Interviewer: The target is a CULT domain-containing protein from Labilithrix, possibly a single domain of it: MDARTPERPSSSEAESDTRASEEPWVRCADCSAEIAPVAAAISVNGAHLHEFVNPSAITFVVRCFAQAPGAVGVGERSTTWTWFPGFAWEIELCRRCAAHVGWSFHGVSVFYGLIRDRLV

The starting binder is a nanobody: QVKLQESGGGLVQPGGSLRLSCASSVPVSGLLFLGWYRQAPGKQRELVAGIFQDGDLLYADSVKGRFTISRDDAKNTVFLQMNSLTTEDTAVYYCNAKRQHGGGAEQYWGQGTQVTVSS

Predicted starting complex, target first:
Amino acid sequence: MDARTPERPSSSEAESDTRASEEPWVRCADCSAEIAPVAAAISVNGAHLHEFVNPSAITFVVRCFAQAPGAVGVGERSTTWTWFPGFAWEIELCRRCAAHVGWSFHGVSVFYGLIRDRLV
Amino acid sequence: QVKLQESGGGLVQPGGSLRLSCASSVPVSGLLFLGWYRQAPGKQRELVAGIFQDGDLLYADSVKGRFTISRDDAKNTVFLQMNSLTTEDTAVYYCNAKRQHGGGAEQYWGQGTQVTVSS
């Protein structure tokens, strides 16, 4: 019988999933609280990872997620200097320890850009 | 720039109480977060309690029911009432503020105040 087993991904995405050690959450680097499901990872403008520089010349590498239930939005929502045209940003803090973990982006949809160095 | 000045630390017996204060050089109502972290010798700094800009309160599990955080906007001050203290509460307590600037959340720290719980 010709059984076709499901092919495992062989792309760099598959390697990233393997390195994540099957943990279902990305977590706060400071307190290990659950921030976003790994399954909520998305691509925006064709990429999951984005490198941006803010007005203070600080570089951020962000990962994009459709959901981030472990984060809380704070401050005023703004389009000023937004990295994603058509989206207003809002600061997101870890809801367990208040560390700055990224931004939410509000436009035709809502997504989250989480700072890679703030996740484990 | 935000300057934070803590006060109210000291030596107290187990079961006792202390009240910490943190005065801010800027209005506290506009901060993204204002609160307290602590660090015991040889341990990582950990959240104790804080207030988000919308007024929501945050407490570490280890202090819930014993500690109460409050804010006085007229005095630009946050308070931490610490009751039923145990030796595990011994640490340097740091006031922390987060302020929106340039699309980010800038952090500011006080110099810390020692709390020692010992019989």
């Amino acid at each position: 019988m010709d059984a076709r087993t499901p092919e495992r991904p062989s792309s760099s995405e598959a390697e990233s999933d393997t390195r994540a050690s099957e943990e279902p959450w990305v977590r706060c680097a400071d307190c290990s609280a659950e921030i976003a499901p790994v399954a909520a990872a998305i691509s925006v403008n064709g990429a999951h990872l984005h490198e941006f520089v803010n007005p203070s010349a600080i570089t951020f590498v962000v990962r994009c997620f459709a959901q981030a239930p472990g984060a809380v939005g704070v401050g005023e929502r703004s389009t000023t200097w937004t990295w994603f045209p058509g989206f207003a940003w809002e600061i997101e803090l870890c809801r367990r320890c208040a560390a700055h973990v990224g931004w939410s982006f509000h436009g035709v949809s809502v997504f989250y850009g989480l700072i890679r160095d703030r996740l484990v | 720039q935000v300057k934070l000045q803590e006060s109210g630390g000291g030596l107290v017996q187990p079961g006792g109480s202390l009240r910490l204060s943190c005065a801010s050089s800027v209005p506290v109502s506009g901060l993204l977060f204002l609160g307290w972290y602590r660090q015991a010798p040889g341990k990582q700094r950990e959240l104790v309690a804080g207030i988000f800009q919308d007024g929501d309160l945050l407490y570490a599990d280890s202090v819930k029911g014993r500690f109460t955080i409050s804010r006085d906007d007229a005095k630009n001050t946050v308070f931490l009432q610490m009751n039923s203290l145990t030796t595990e509460d011994t640490a340097v307590y740091y006031c922390n503020a987060k302020r929106q600037h340039g699309g980010g959340a800038e952090q500011y720290w006080g110099q810390g105040t020692q709390v020692t719980v010992s019989s």

What does the site look like?

Designer: Target strands supply V72, V74, W89, I91, L93 and W103, a largely hydrophobic surface, flanked by loops carrying P55, G75, W81 and R95 through H100. All three binder CDRs make contact, and framework residues Y37 and L47 meet target C97. Numbering is sequential along each chain, with no antibody scheme. Every structure and outcome here is computed rather than measured.

Interviewer: If the binder carried F33S and G104Y, would binding get stronger?

Designer: No, it is predicted to weaken. In CDR1, serine gives up the ring's packing against target A98. Y104 in CDR3 reaches target F60 and binder F52 picks up target R95, apparently without compensating. The starting design remains the current lead.

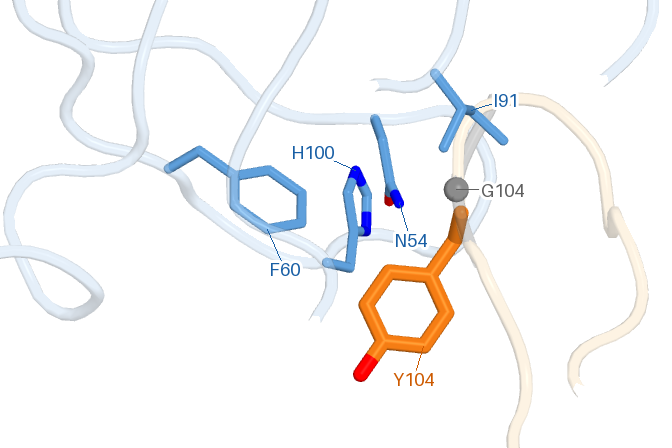
G104Y near target N54, F60, I91 and H100, with the old side chain gray, the new one orange and target residues blue. Dashes in these pictures mark polar contacts in a single prediction; only those that persist from model to model count as bonds in the text.

Interviewer: Suppose L32M and G102R were present. Would this be a poorer binder?

Designer: No, it is predicted to be about as good, so neither is kept. Methionine preserves leucine's hydrophobic contact with target V74 and I91 and adds G75. In CDR3, R102 lies against target P55 and W81 and hydrogen-bonds to the P55 backbone. These extra contacts bring no evident gain.

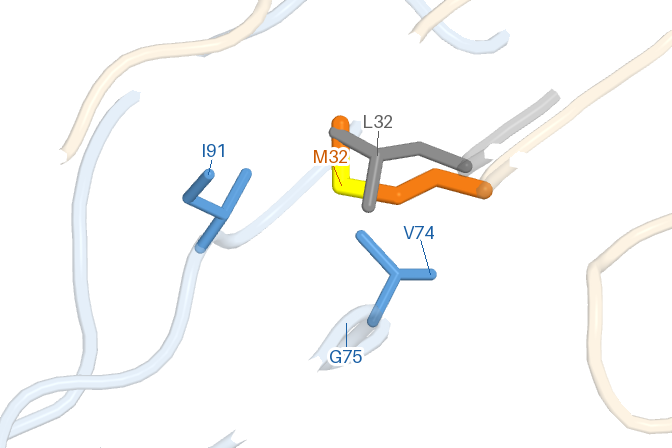
L32M beside target V74, G75 and I91.

Interviewer: Are F52L and G102Y likely to hurt the interaction?

Designer: No, they should help, according to the prediction. In CDR2, L52 keeps target V72 and trades L93 and A98 for V74. Y102 rests on target P55 and W81, surfaces suited to a ring and hardly reached by glycine. Binder Q100 loses its hydrogen bond to the target E76 backbone. Either edit could explain the gain, and both enter the current lead.

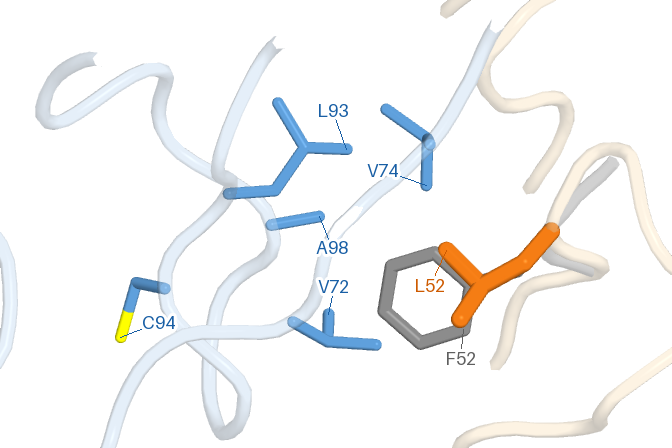
F52L among target V72, V74, L93 and A98.

Interviewer: Are Y102R and G103I expected to enhance or reduce affinity?

Designer: Neither is expected, and the current lead stays. Arginine covers target P55 and W81 as tyrosine does. I103 retains the backbone hydrogen bond to target W103 and nestles against W83, W89 and W103, while binder Q100 regains target E76. The contacts don't explain the lack of benefit.

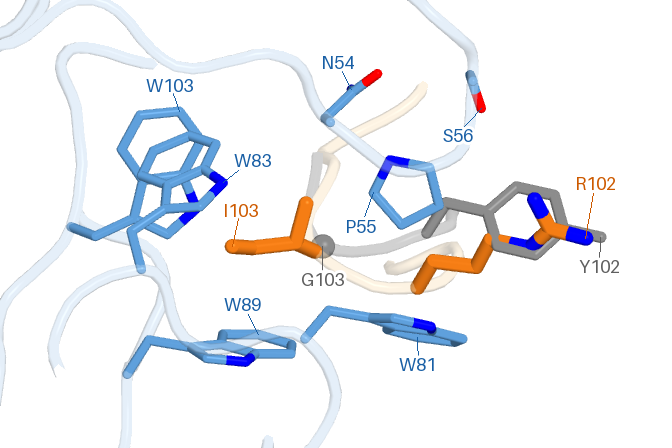
Y102R and G103I near target P55, W81, W83, W89 and W103.

Interviewer: What do Y102V and G104S do to the strength of the complex?

Designer: Nothing notable in the model, so both are dropped. The shorter valine holds target W81 but loses P55, and serine, like glycine, only grazes the target. Position 102 seems tolerant.

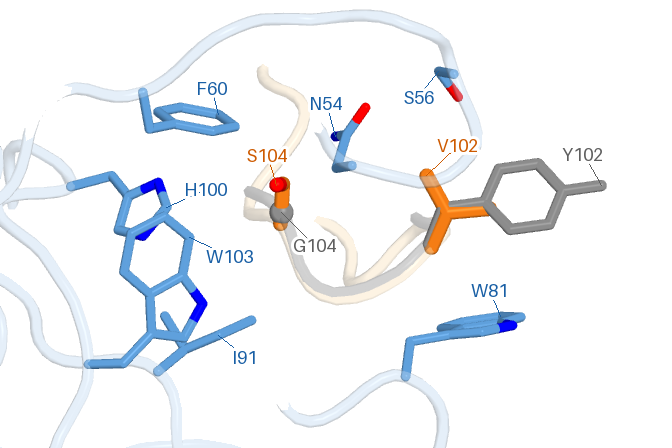
Y102V and G104S near target N54, F60, W81 and H100.

Interviewer: If the binder carried L32F and Q100E, would it bind more strongly?

Designer: No, predicted binding weakens, and the current lead stands. F32 adds target L93 to V74 and I91, but binder K98 loses its hydrogen bond to the target A98 backbone. E100 lies on target W89 and I91 as glutamine does, now bringing charge to a hydrophobic surface. The ring's bulk or that charge could be responsible.

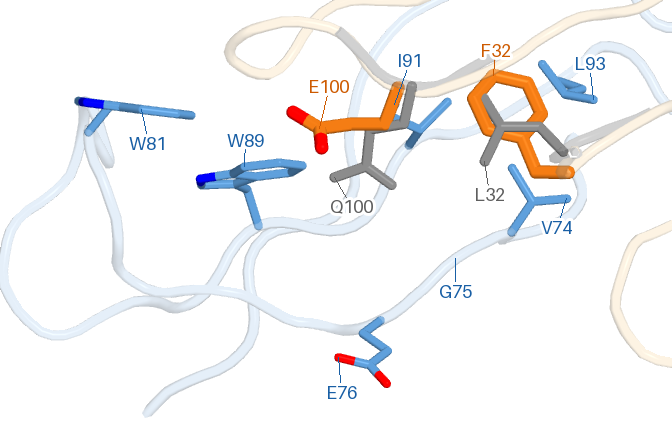
L32F and Q100E near target V74, W89, I91 and L93.

Interviewer: Suppose Q53D and G103N were present. Would the binder be poorer?

Designer: No, it is predicted to be better. D53 in CDR2 keeps the hydrogen bond to the target G75 backbone and adds contact with V74. N103 retains glycine's backbone bond to target W103, packs against W89 and W103, and hydrogen-bonds to target N54. A small amide plausibly suits this aromatic spot with a polar edge, though the credit can't be divided. Both join the current lead.

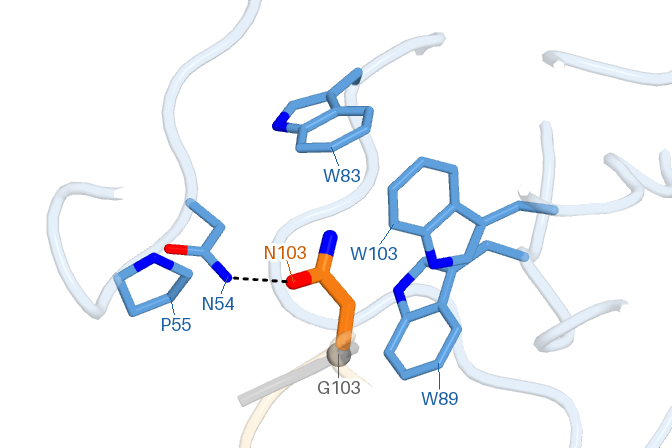
G103N beside target N54, W89 and W103.

Interviewer: Are L58I and N103R likely to hurt?

Designer: Yes, the prediction says they do, so neither stays. Position 58 in CDR2 only brushes the target either way. R103 spreads across target W81, W83, W89 and W103 and hydrogen-bonds to the W81 backbone, but gives up N54. Binder L52 also loses target V74. Those losses may outweigh the wider reach.

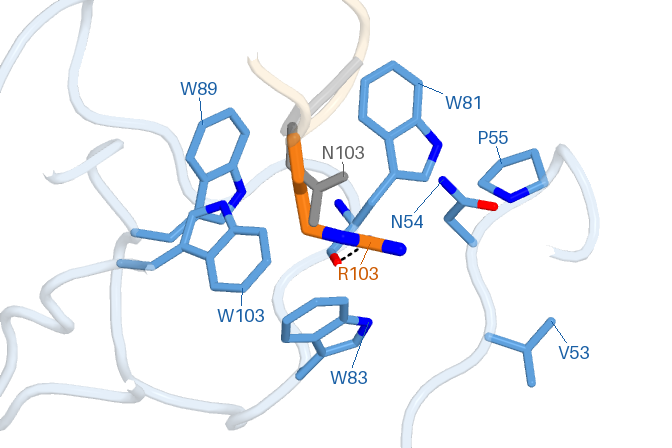
N103R among target N54, W81, W83, W89 and W103.

Interviewer: Would you expect L32K and K98N to raise or lower affinity?

Designer: A large reduction is expected, and both are discarded. K32 abandons leucine's packing on target V74 and I91, a poor setting for a charge. N98 in CDR3 still bonds to the target A98 backbone but lacks lysine's long hydrocarbon stem and loses target L93. Binder Q100 and N103 also shed tryptophan contacts. Lost hydrophobic packing is the likely cause.

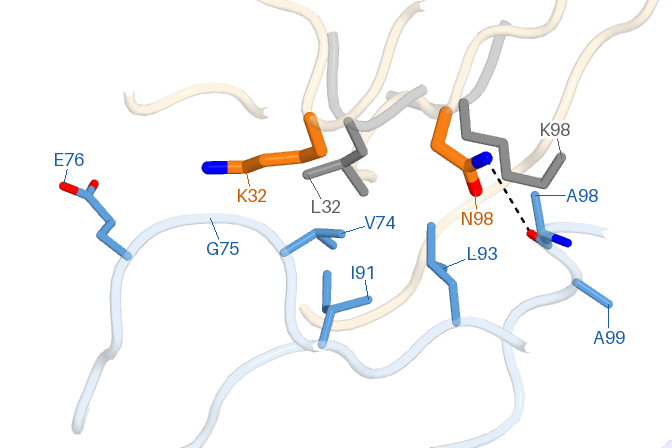
L32K and K98N near target V74, I91, L93 and A98.

Interviewer: What do Q100L and H101N do to the complex?

Designer: Its predicted strength hardly changes, so the current lead holds. Leucine takes over glutamine's contacts with target W89 and I91, suggesting the amide is dispensable. N101 turns a glancing contact with target S56 into a hydrogen bond, while binder N103 stops packing on target W103.

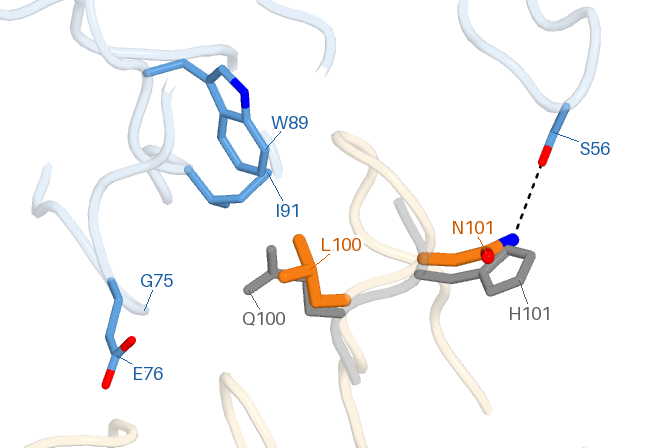
Q100L and H101N near target S56, W89 and I91.

Interviewer: If the binder carried K98W and A105N, would binding strengthen?

Designer: No, it is predicted to weaken greatly, and neither is kept. W98 covers target L93, A98, A99 and H100 but loses the hydrogen bond to the A98 backbone. N105 replaces alanine's packing on target H100 with a hydrogen bond. Binder L32 loses target I91 and binder Q100 loses target W89, so the added bulk may displace neighbors.

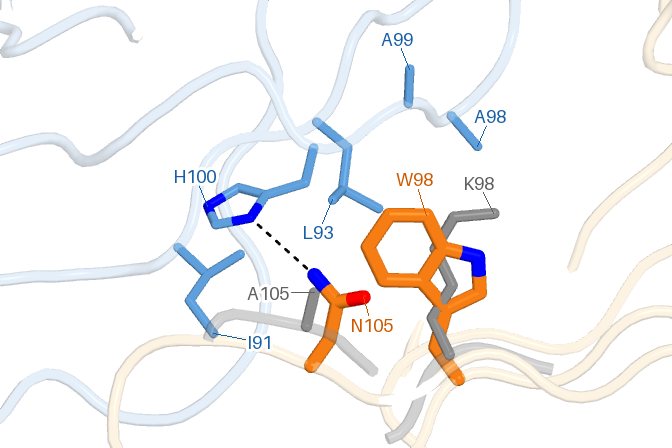
K98W and A105N near target L93, A98, A99 and H100.

Interviewer: Suppose D53W and L58R were present. Would the binder suffer?

Designer: No, it is modelled as about equally good, leaving the current lead unchanged. W53 swaps the hydrogen bond to target G75 for broad packing on V74, G75 and E76. R58 hydrogen-bonds to the target R95 backbone but brings like charges together. Gains and costs may cancel.

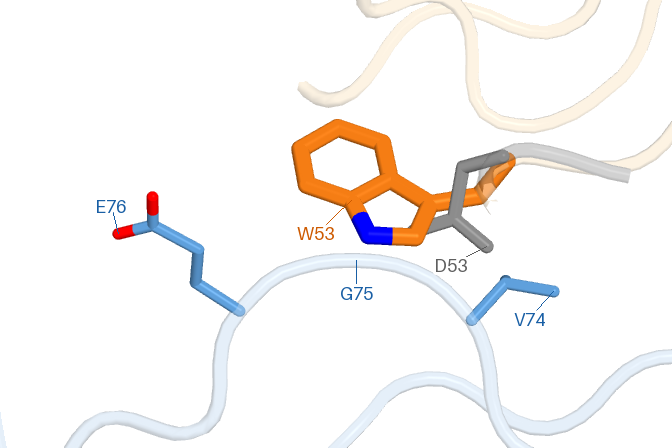
D53W against target V74, G75 and E76.

Interviewer: Are L52A and D53I likely to harm the interaction?

Designer: Yes, harm is predicted, and both are dropped. Alanine is too short to pack on target V72 and V74. Isoleucine loses the bond to target G75 without tryptophan's compensating coverage. CDR2 largely lets go of this strand, which new contacts with target S56 and C97 apparently cannot offset.

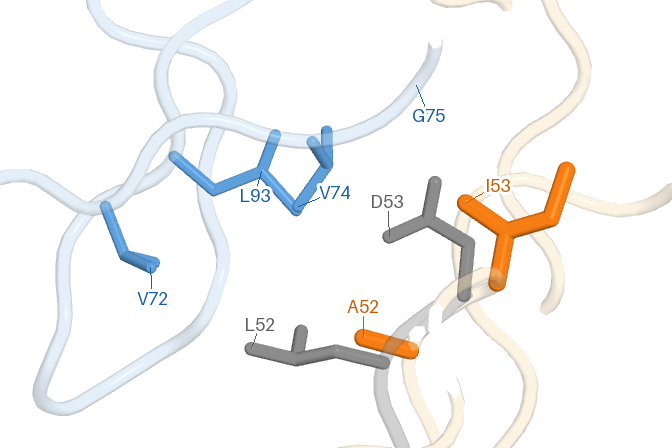
L52A and D53I near target V72, V74 and G75.

Interviewer: Should H101L and G104N enhance or reduce affinity?

Designer: Neither effect is predicted, so they aren't carried forward. Leucine skims target S56 just as histidine does. N104 gains a hydrogen bond to target H100, perhaps worth little because water offers similar bonds at an interface's edge.

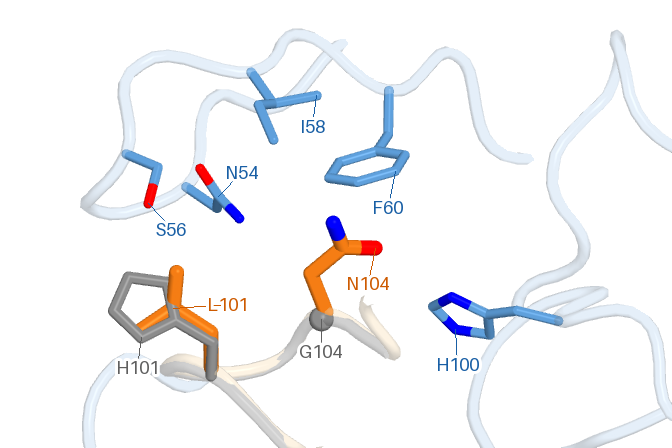
H101L and G104N near target S56, F60 and H100.

Interviewer: What do L58F and N103V do to binding strength?

Designer: They weaken it greatly in the prediction, and the current lead remains. F58 gains packing on target R95. V103 contacts target W81, W89 and W103 and keeps the backbone bond, but cannot hydrogen-bond to N54. That loss echoes N103R, yet both variants also alter position 58, and the contacts don't explain so large a drop.

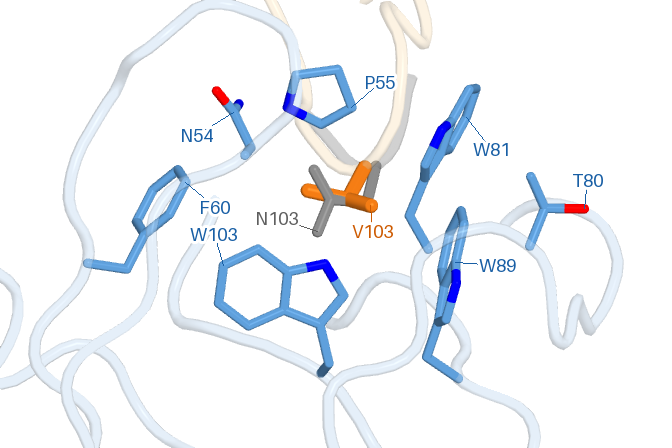
N103V among target N54, W81, W89 and W103.

Interviewer: If the binder carried L34M and Y102F, would binding get stronger?

Designer: No, predicted binding stays about the same, so neither is adopted. Position 34 in CDR1 makes no lasting target contact with either residue. F102 sits on target P55 and W81 as tyrosine does, suggesting the hydroxyl adds little.

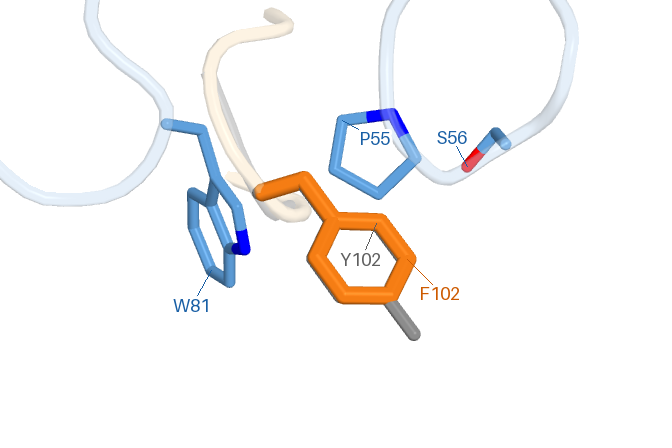
Y102F beside target P55, S56 and W81.

Interviewer: Which design comes out best overall?

Designer: The one carrying F52L, Q53D, G102Y and G103N. It is predicted to bind far better than the start, with a confidently modelled interface: QVKLQESGGGLVQPGGSLRLSCASSVPVSGLLFLGWYRQAPGKQRELVAGILDDGDLLYADSVKGRFTISRDDAKNTVFLQMNSLTTEDTAVYYCNAKRQHYNGAEQYWGQGTQVTVSS

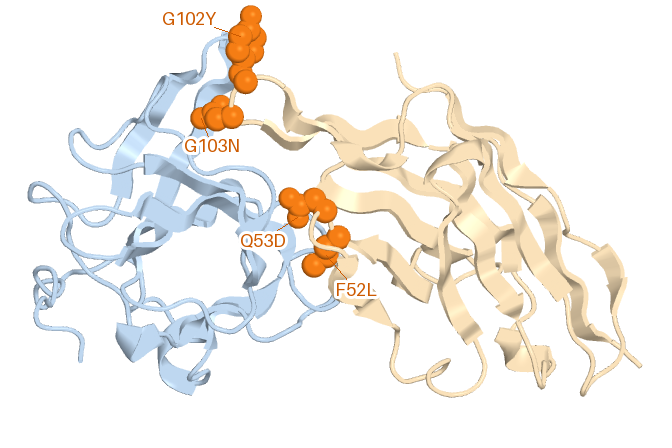
The whole final complex, with the target pale blue, the binder pale orange and side chains that differ from the start as orange spheres.

Interviewer: What does this target want from a binder?

Designer: The predictions favor hydrophobic cover for its strands, secured by backbone-directed hydrogen bonds, though paired edits make each assignment an inference. Binder 32 suits leucine or methionine against target V74 and I91, and binder 52 suits leucine against V72 and V74. Binder K98 both packs on target L93 and bonds to the A98 backbone. Binder F33, Y37 and L47 hold the loop at target C97 and A98.

At binder 53, aspartate bonding to target G75 works in the models, as does a broad tryptophan. Binder 100 favors an uncharged side chain over target W89 and I91. Binder 102 accepts varied side chains against target W81, while 103 fares best as asparagine linking target N54 and W103.

The predictions argue against charge at binder 32 or 100, shrinking 33 or 52, and replacing K98 or N103. Above all, they discourage giving up established contacts merely to add new ones.